The starting design was a 64-residue minibinder of three helices, modelled against a flavodoxin domain-containing protein from Oscillospiraceae.

Target sequence: MKAIVYTSQTGHTQRYAQMLAERTGVPAYSLKEAGKSLRRGEEIFYMGWLMAGTVKGLQSAMDRYTIRGAAIVGVSPQGNGDLWTEARINGGYSDSGGRLFYLQGGYAPEKLGFFYRMMMKPMAGSVVRQVQARGEAATDQERRMAEIFQHGGDFVREEALDEIVRWFREGPHDGEVKAVPSVDI

Starting binder sequence: MSEASDRRAERAVELIQRHPTSEEVFVEVARLAEEIARDGGDPQAAIALELYRMGIAYLEAQSQ

The predicted pose of the binder on its target:
């Protein structure tokens, strides 16, 4: 792959892109800046964040470049797959030789404006109460979701990239599909 | 924060006070998220809206 191309607004996706570039030796560019260094149709790895059931910038990147693999950066713990499946379908990203990965980013409720904080508070309370009511029956994913609603967090970690780094290193990606276990959405 | 973003959030709060998981609220939350994605609004608000959609789906699944 010629480059890592990313779209980021809160910095989580940029941090992942920079870490991946460092570990692979492949340069990273923002989607806005990529045209200064890349030609149309060049082979890239794309990183975008999940917003409203779509991956920010994915369609624009697909229009300009050949995407060999992509990572979705979202707030949800892995295993809440319906929303991530929607993002894959709505983004038009197919399995036609590309891999799809999921990375958890973060959420900072203390940075929300007043009205968004008021909007979130009743929902957070309802989710936390429901998870608490399930007691020992609550799954790890439900507990993680409740913690995110309550406290937010920064879940960017270098080891989350280990599978992607291995995928970069394991050989030809040019139209070859490997039967390797991956994080499917 | 822009005045437009604040007015959109204020409208959503009014709807949420009536029914926090209603179909009307779900539609408005999706519209707010699309506007932020298009117009470059507050990215924490965009993440919050994604969490809100997840919360609706979770609570509805529990009621079934």
């Amino acid at each position: 792959m010629k480059a890592i191309v990313y779209t980021s607004q809160t910095g989580h996706t940029q941090r992942y892109a920079q870490m991946l570039a460092e570990r692979t030796g492949v340069p990273a560019y923002s989607l806005k800046e990529a045209g200064k260094s890349l030609r149309r149709g060049e082979e890239i790895f794309y990183m975008g964040w999940l917003m409203a059931g779509t991956v920010k910038g994915l369609q624009s990147a697909m229009d300009r470049y050949t995407i060999r693999g992509a990572a979705i950066v979202g707030v949800s713990p892995q295993g809440n797959g319906d929303l991530w499946t929607e993002a894959r379908i709505n983004g038009g990203y197919s399995d036609s030789g590309g891999r799809l990965f999921y990375l958890q980013g973060g959420y900072a409720p203390e940075k929300l404006g007043f009205f968004y904080r008021m909007m979130m508070k009743p929902m957070a309370g309802s989710v936390v109460r429901q998870v608490q009511a399930r007691g020992e029956a609550a799954t790890d994913q439900e507990r993680r979701m409740a913690e995110i609603f309550q406290h937010g967090g920064d879940f960017v970690r270098e080891e989350a990239l280990d599978e992607i780094v291995r995928w970069f290193r394991e050989g030809p990606h040019d139209g070859e599909v490997k039967a390797v276990p991956s994080v499917d959405i | 924060m822009s005045e437009a973003s604040d007015r959109r959030a204020e409208r959503a709060v009014e709807l949420i006070q009536r029914h926090p998981t209603s179909e009307e609220v779900f539609v408005e939350v999706a519209r707010l998220a699309e506007e932020i994605a298009r117009d470059g609004g507050d990215p924490q608000a965009a993440i919050a809206l994604e969490l809100y959609r997840m919360g609706i789906a979770y609570l509805e699944a529990q009621s079934q």

The binder's third helix supplied most of the interface. Its Ile47, Leu51 and Tyr52 lay against a hydrophobic target surface that included Val75, Tyr107, Met120 and Met123, while its Glu50, Arg53 and Tyr58 made polar contacts. The first helix rested on target Phe115, Tyr116, Met118 and Met119, and the second lay beside target Met51 and Ala52.

All structures and outcomes here are computational predictions, and no effect on binding was measured experimentally. Each trial made one swap in the incumbent, the best binder up to that point.

## Trial 1: E50L

E50L scored far below the starting design and was dropped. Binder Glu50, in the third helix, had hydrogen-bonded to the backbone of target Ala52, which a leucine side chain cannot do. The variant could not be placed reliably on the target, so its contacts are unknown, but the result suggests that this position needed a polar group.

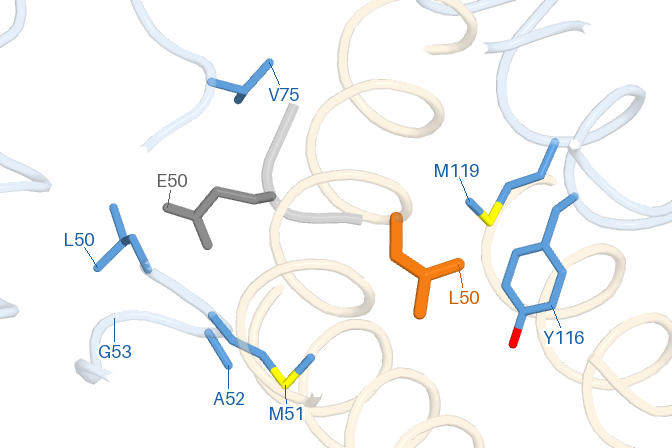
E50L laid onto the starting pose, with the old side chain in gray, the new one in orange and target residues, including Met51, Ala52 and Val75, in blue. Only one of the repeated predictions is pictured each time, with dashes for its possible hydrogen bonds; the text follows the consensus of the predictions, so the two can differ.

## Trial 2: P43D

P43D was computed to be favorable, and the variant became the incumbent. At the start of the binder's third helix, proline had rested against target Gln9, Thr10 and Trp49. Aspartate kept the tryptophan contact and formed a hydrogen bond to target Ser8.

The binder also shifted, bringing its Ile16 and Phe26 onto target Pro122 and its Gln17 onto target Met118, while its backbone hydrogen bond to target Lys56 disappeared. Aspartate generally suits a helix's amino end, so the gain may have come from that preference, the new bond or the altered seating.

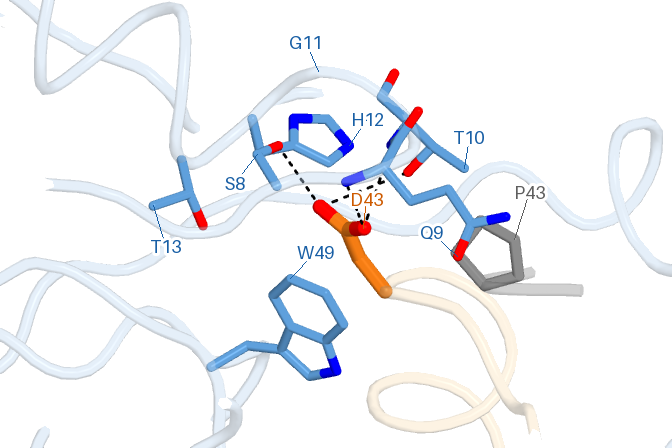
P43D beside target Ser8, Gln9, Thr10 and Trp49.

## Trial 3: L51Y

With L51Y the modelled interaction got weaker. Binder Leu51, midway along the third helix, sat among target Val75, Tyr107, Met120, Ile148 and Phe149. Tyrosine reached the same residues, but binder Ile47 lost contact with target Val75, and binder Glu50 lost the hydrogen bond it now made to that valine's backbone. The larger ring probably disturbed its neighbors.

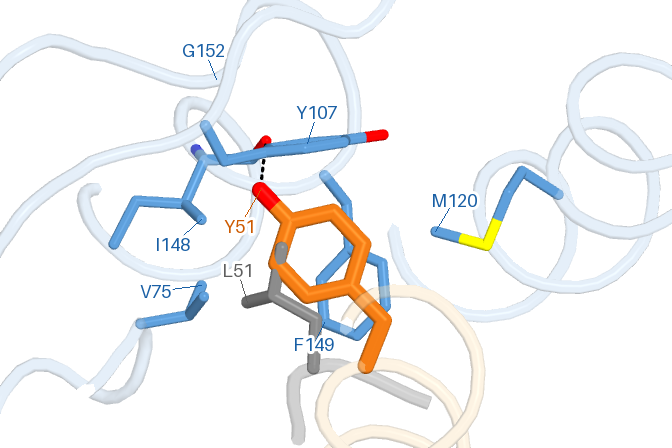
L51Y among target Val75, Tyr107, Met120, Ile148 and Phe149.

## Trial 4: L51W

L51W scored below the incumbent, so leucine stayed. Tryptophan met the same hydrophobic partners, while binder Ile47 gained contact with target Trp49 and binder Glu50 with target Leu50. However, the glutamate's bond to the backbone of target Val75 was again lost. That shared loss suggests that aromatic bulk here interfered with the adjacent polar contact.

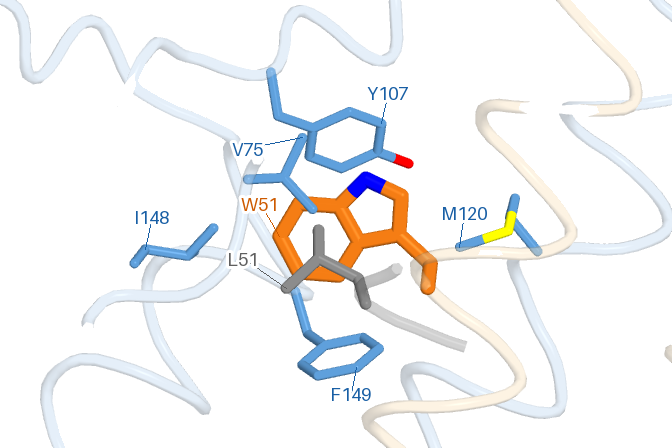
L51W surrounded by target Val75, Tyr107, Met120, Ile148 and Phe149.

## Trial 5: A45L

A45L was computed to be strongly unfavorable. Binder Ala45, early in the third helix, had lain against target Tyr116. Leucine met target Phe115 instead, and the binder moved, its first helix trading contacts such as that between its Ile16 and target Pro122 for others. A methyl group apparently allowed a close approach that a branched side chain did not.

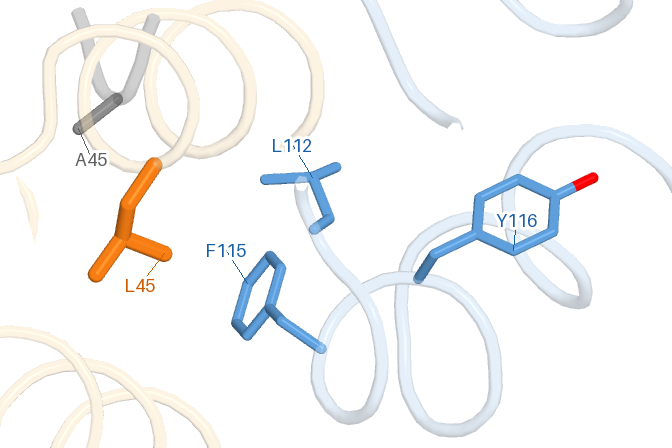
A45L near target Leu112, Phe115 and Tyr116.

## Trial 6: P20M

The modelled interaction weakened with P20M. In the loop after the binder's first helix, both proline and methionine touched target Pro122. The losses lay elsewhere, as binder Ala9 left target Phe115 and binder Val13 left target Phe115 and Met118. Proline restricts the backbone and may have helped hold the first helix in position.

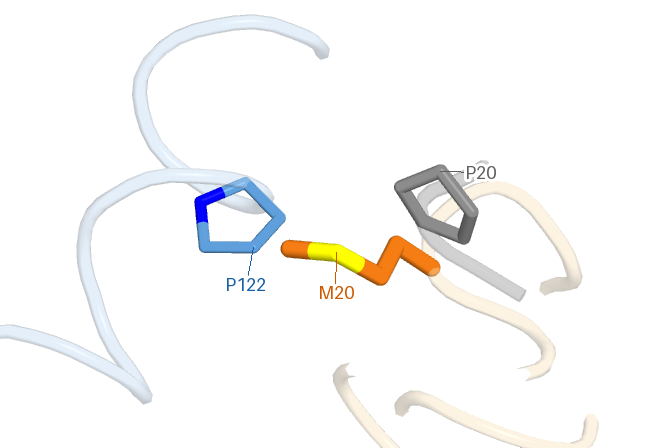
P20M next to target Pro122.

## Trial 7: I36F

The I36F variant scored below the incumbent. Binder Ile36, in the second helix, had touched target Phe115, and phenylalanine extended this to target Tyr116. Other contacts appeared too, although binder Val13 lost its contact with target Phe115. These changes do not readily explain the decline, and they show that more contact need not mean a better predicted fit.

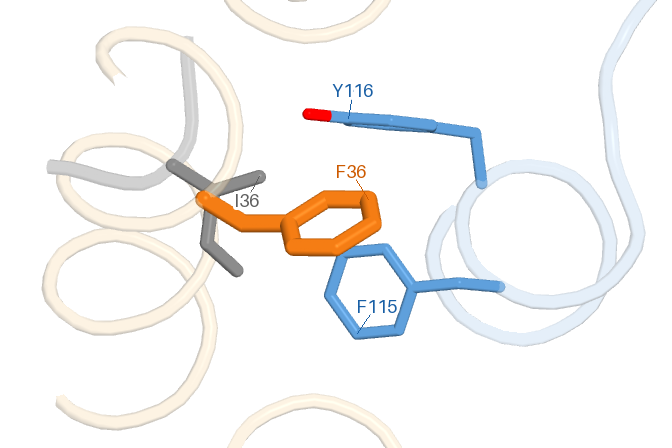
I36F with target Phe115 and Tyr116.

## Trial 8: D42F

D42F made the modelled interaction much weaker. Binder Asp42, in the loop before the third helix, only grazed target Gln9, Trp49 and Met51, and phenylalanine brushed the glutamine alone. Meanwhile, the binder's first helix lost contacts with target Met118 and Pro122. Aspartate often stabilizes the start of a helix, so it may have mattered for shape despite its slight contact.

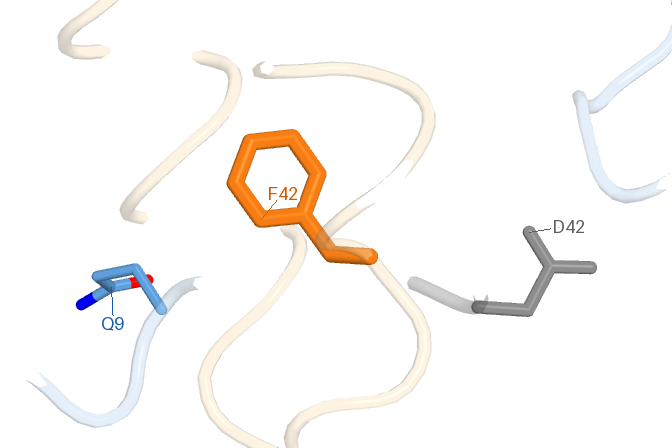
D42F near target Gln9, with the old binder laid onto the new pose.

## Trial 9: E23L

E23L scored above the incumbent and was carried forward alongside P43D. Neither glutamate nor leucine at this position in the binder's second helix made lasting contact with the target. Elsewhere, binder Glu50 gained packing against target Leu50 and binder Met54 against target Ser76, while binder Ile47 left target Val75. The benefit was presumably indirect, perhaps through the binder's own packing or charge, but the contacts do not establish a cause.

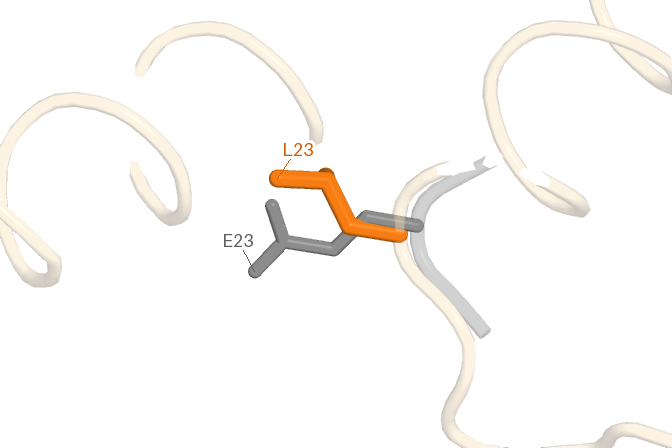
E23L on the binder, with no target residue near enough to be drawn.

## Trial 10: Y52F

Y52F was computed to be unfavorable. Binder Tyr52, in the third helix, lay against target Met119, Met120 and Met123 and hydrogen-bonded to the Met119 backbone. Phenylalanine preserved the methionine contacts but lacked the hydroxyl for that bond. Among other changes, binder Asp42 lost a hydrogen bond to target Tyr116. The hydroxyl seems to have contributed something the ring alone could not.

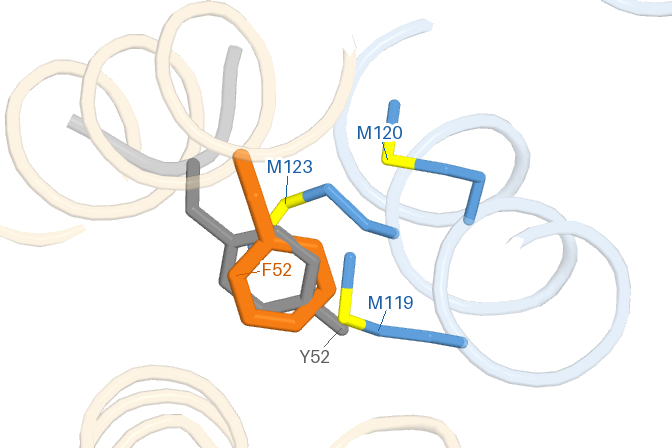
Y52F against target Met119, Met120 and Met123.

## Trial 11: A45M

A45M gave a weaker modelled interaction. Methionine remained against target Tyr116, as alanine had, but that tyrosine lost its hydrogen bond with binder Asp42 and gained one with the backbone of binder Ala33. Contacts along the binder's first helix also changed. Together with A45L, this suggests that there was little spare room at the position, even for a flexible side chain.

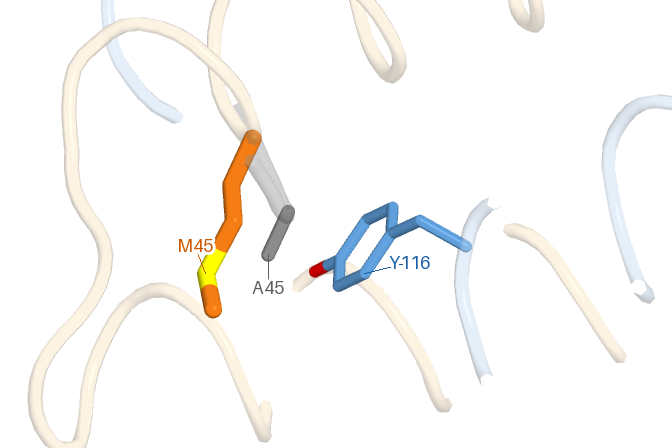
A45M beside target Tyr116.

## Trial 12: E50Q

E50Q scored below the incumbent. By now, binder Glu50 nestled against target Leu50, Gly74 and Val75 and hydrogen-bonded to the target backbone at Val75 and Ser76. Glutamine kept the Val75 bond but exchanged the Ser76 bond for one to the backbone of target Leu50. A carboxylate accepts hydrogen bonds through both oxygens, and probably matched this stretch of backbone better than a neutral amide of similar size.

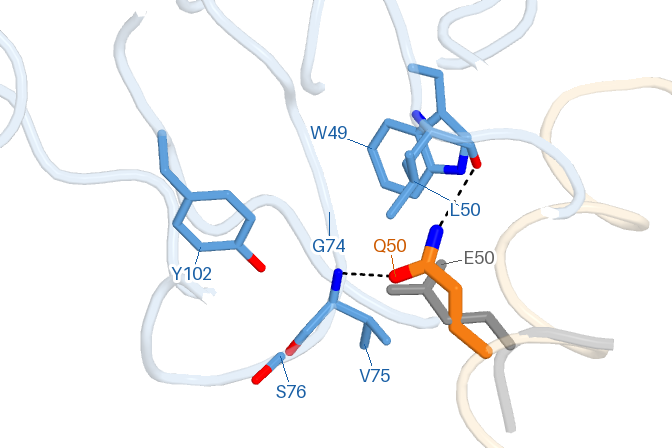
E50Q among target Leu50, Gly74, Val75 and Ser76.

## Trial 13: A48L

A48L left the modelled interaction about the same and was not retained. Binder Ala48, in the third helix, had only skimmed target Tyr116 and Met120, whereas leucine settled against both and reached target Met119. Elsewhere, binder Met54 lost contact with target Ser76. There seemed to be room for a larger side chain, but filling it brought no clear predicted benefit.

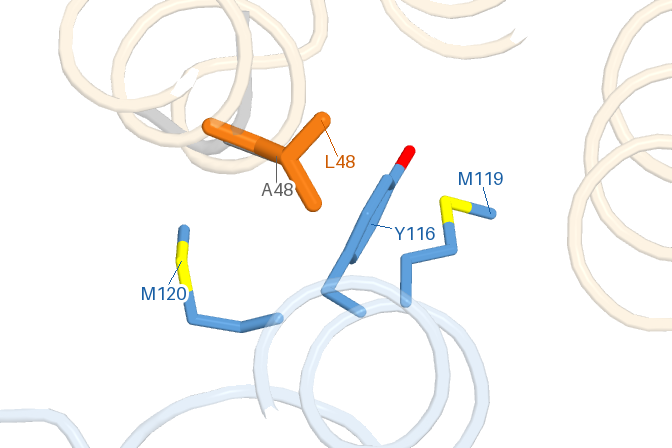
A48L with target Tyr116, Met119 and Met120.

## Trial 14: Y52M

The Y52M swap was computed to be unfavorable. Methionine still touched target Met120 and Met123 but lost both the packing and the backbone hydrogen bond that tyrosine had made with target Met119. As with phenylalanine, hydrophobic character alone appeared insufficient to replace binder Tyr52.

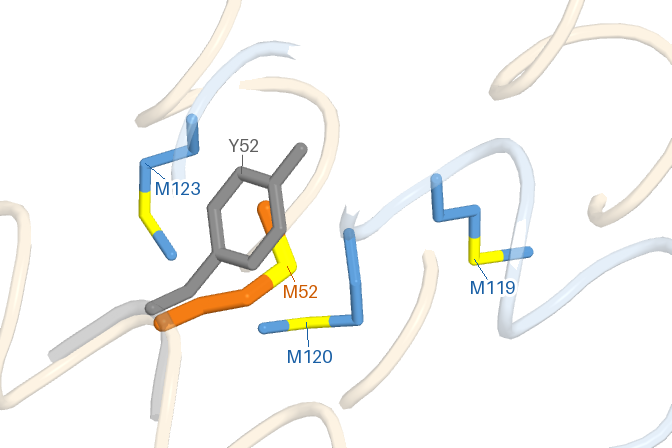
Y52M alongside target Met119, Met120 and Met123.

## Trial 15: E50K

With E50K the binder scored below the incumbent. Lysine formed a salt bridge with target Glu86 but gave up glutamate's packing and its bonds to the backbone of target Val75 and Ser76. The new charge pair apparently did not repay those losses, in keeping with the predicted preference for glutamate over leucine and glutamine.

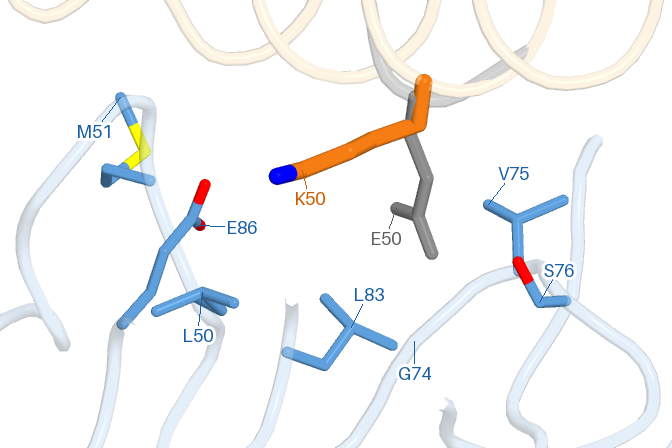
E50K with target Gly74, Val75, Ser76 and Glu86.

## Trial 16: L51Y

L51Y, this time made in the P43D+E23L incumbent, was computed to be strongly unfavorable. Tyrosine kept leucine's contacts with target Val75, Tyr107, Met120 and Phe149 and added target Ile148. However, binder Glu50 lost contact with target Gly74, and binder Gln44 lost its hydrogen bond to the backbone of target Lys111. Bulk again seemed to unsettle other parts of the third helix, although the contacts do not explain why the penalty was larger than before.

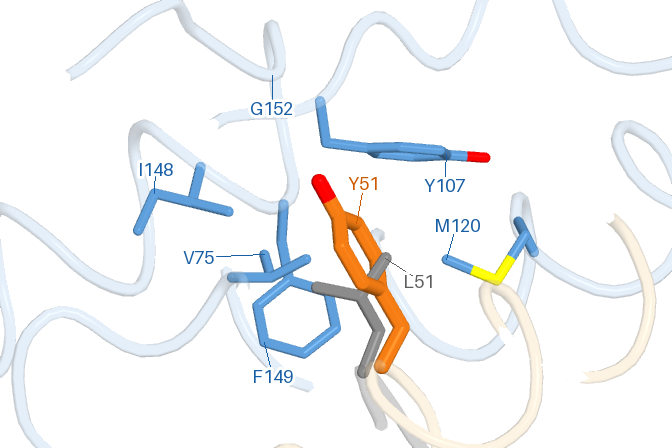
L51Y in the P43D+E23L binder, among target Val75, Tyr107, Met120, Ile148 and Phe149.

## The resulting design and the target's preferences

The best design was P43D+E23L, which scored far above the start and had a confidently predicted interface.

Final binder sequence: MSEASDRRAERAVELIQRHPTSLEVFVEVARLAEEIARDGGDDQAAIALELYRMGIAYLEAQSQ

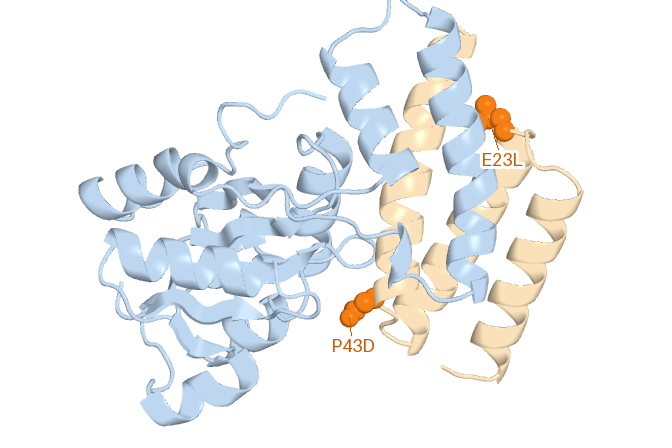
The whole final complex, with the target in pale blue, the binder in pale orange and the P43D+E23L side chains as orange spheres.

The predictions favor a binder whose third helix combines closely fitted hydrophobic side chains with hydrogen bonds to the target backbone. That means glutamate at binder position 50 for the backbone of target Val75 and Ser76, leucine at 51 for the hydrophobic patch around target Tyr107 and Phe149, and tyrosine at 52 for the target's methionines and the backbone of Met119. Binder Arg53 paired with target Glu86, binder Tyr58 bonded to target Glu142, and the first helix covered target Phe115 and Met118, though these positions were not varied.

Around that core, the models favor aspartate at binder positions 42 and 43, a small alanine at 45, proline at 20, isoleucine at 36 and, away from the interface, leucine at 23. Position 48 accepted either alanine or leucine. The predictions argue against aromatic bulk at 36, 42 or 51, larger side chains at 45, and giving up either the carboxylate at 50 or the hydroxyl-bearing ring at 52.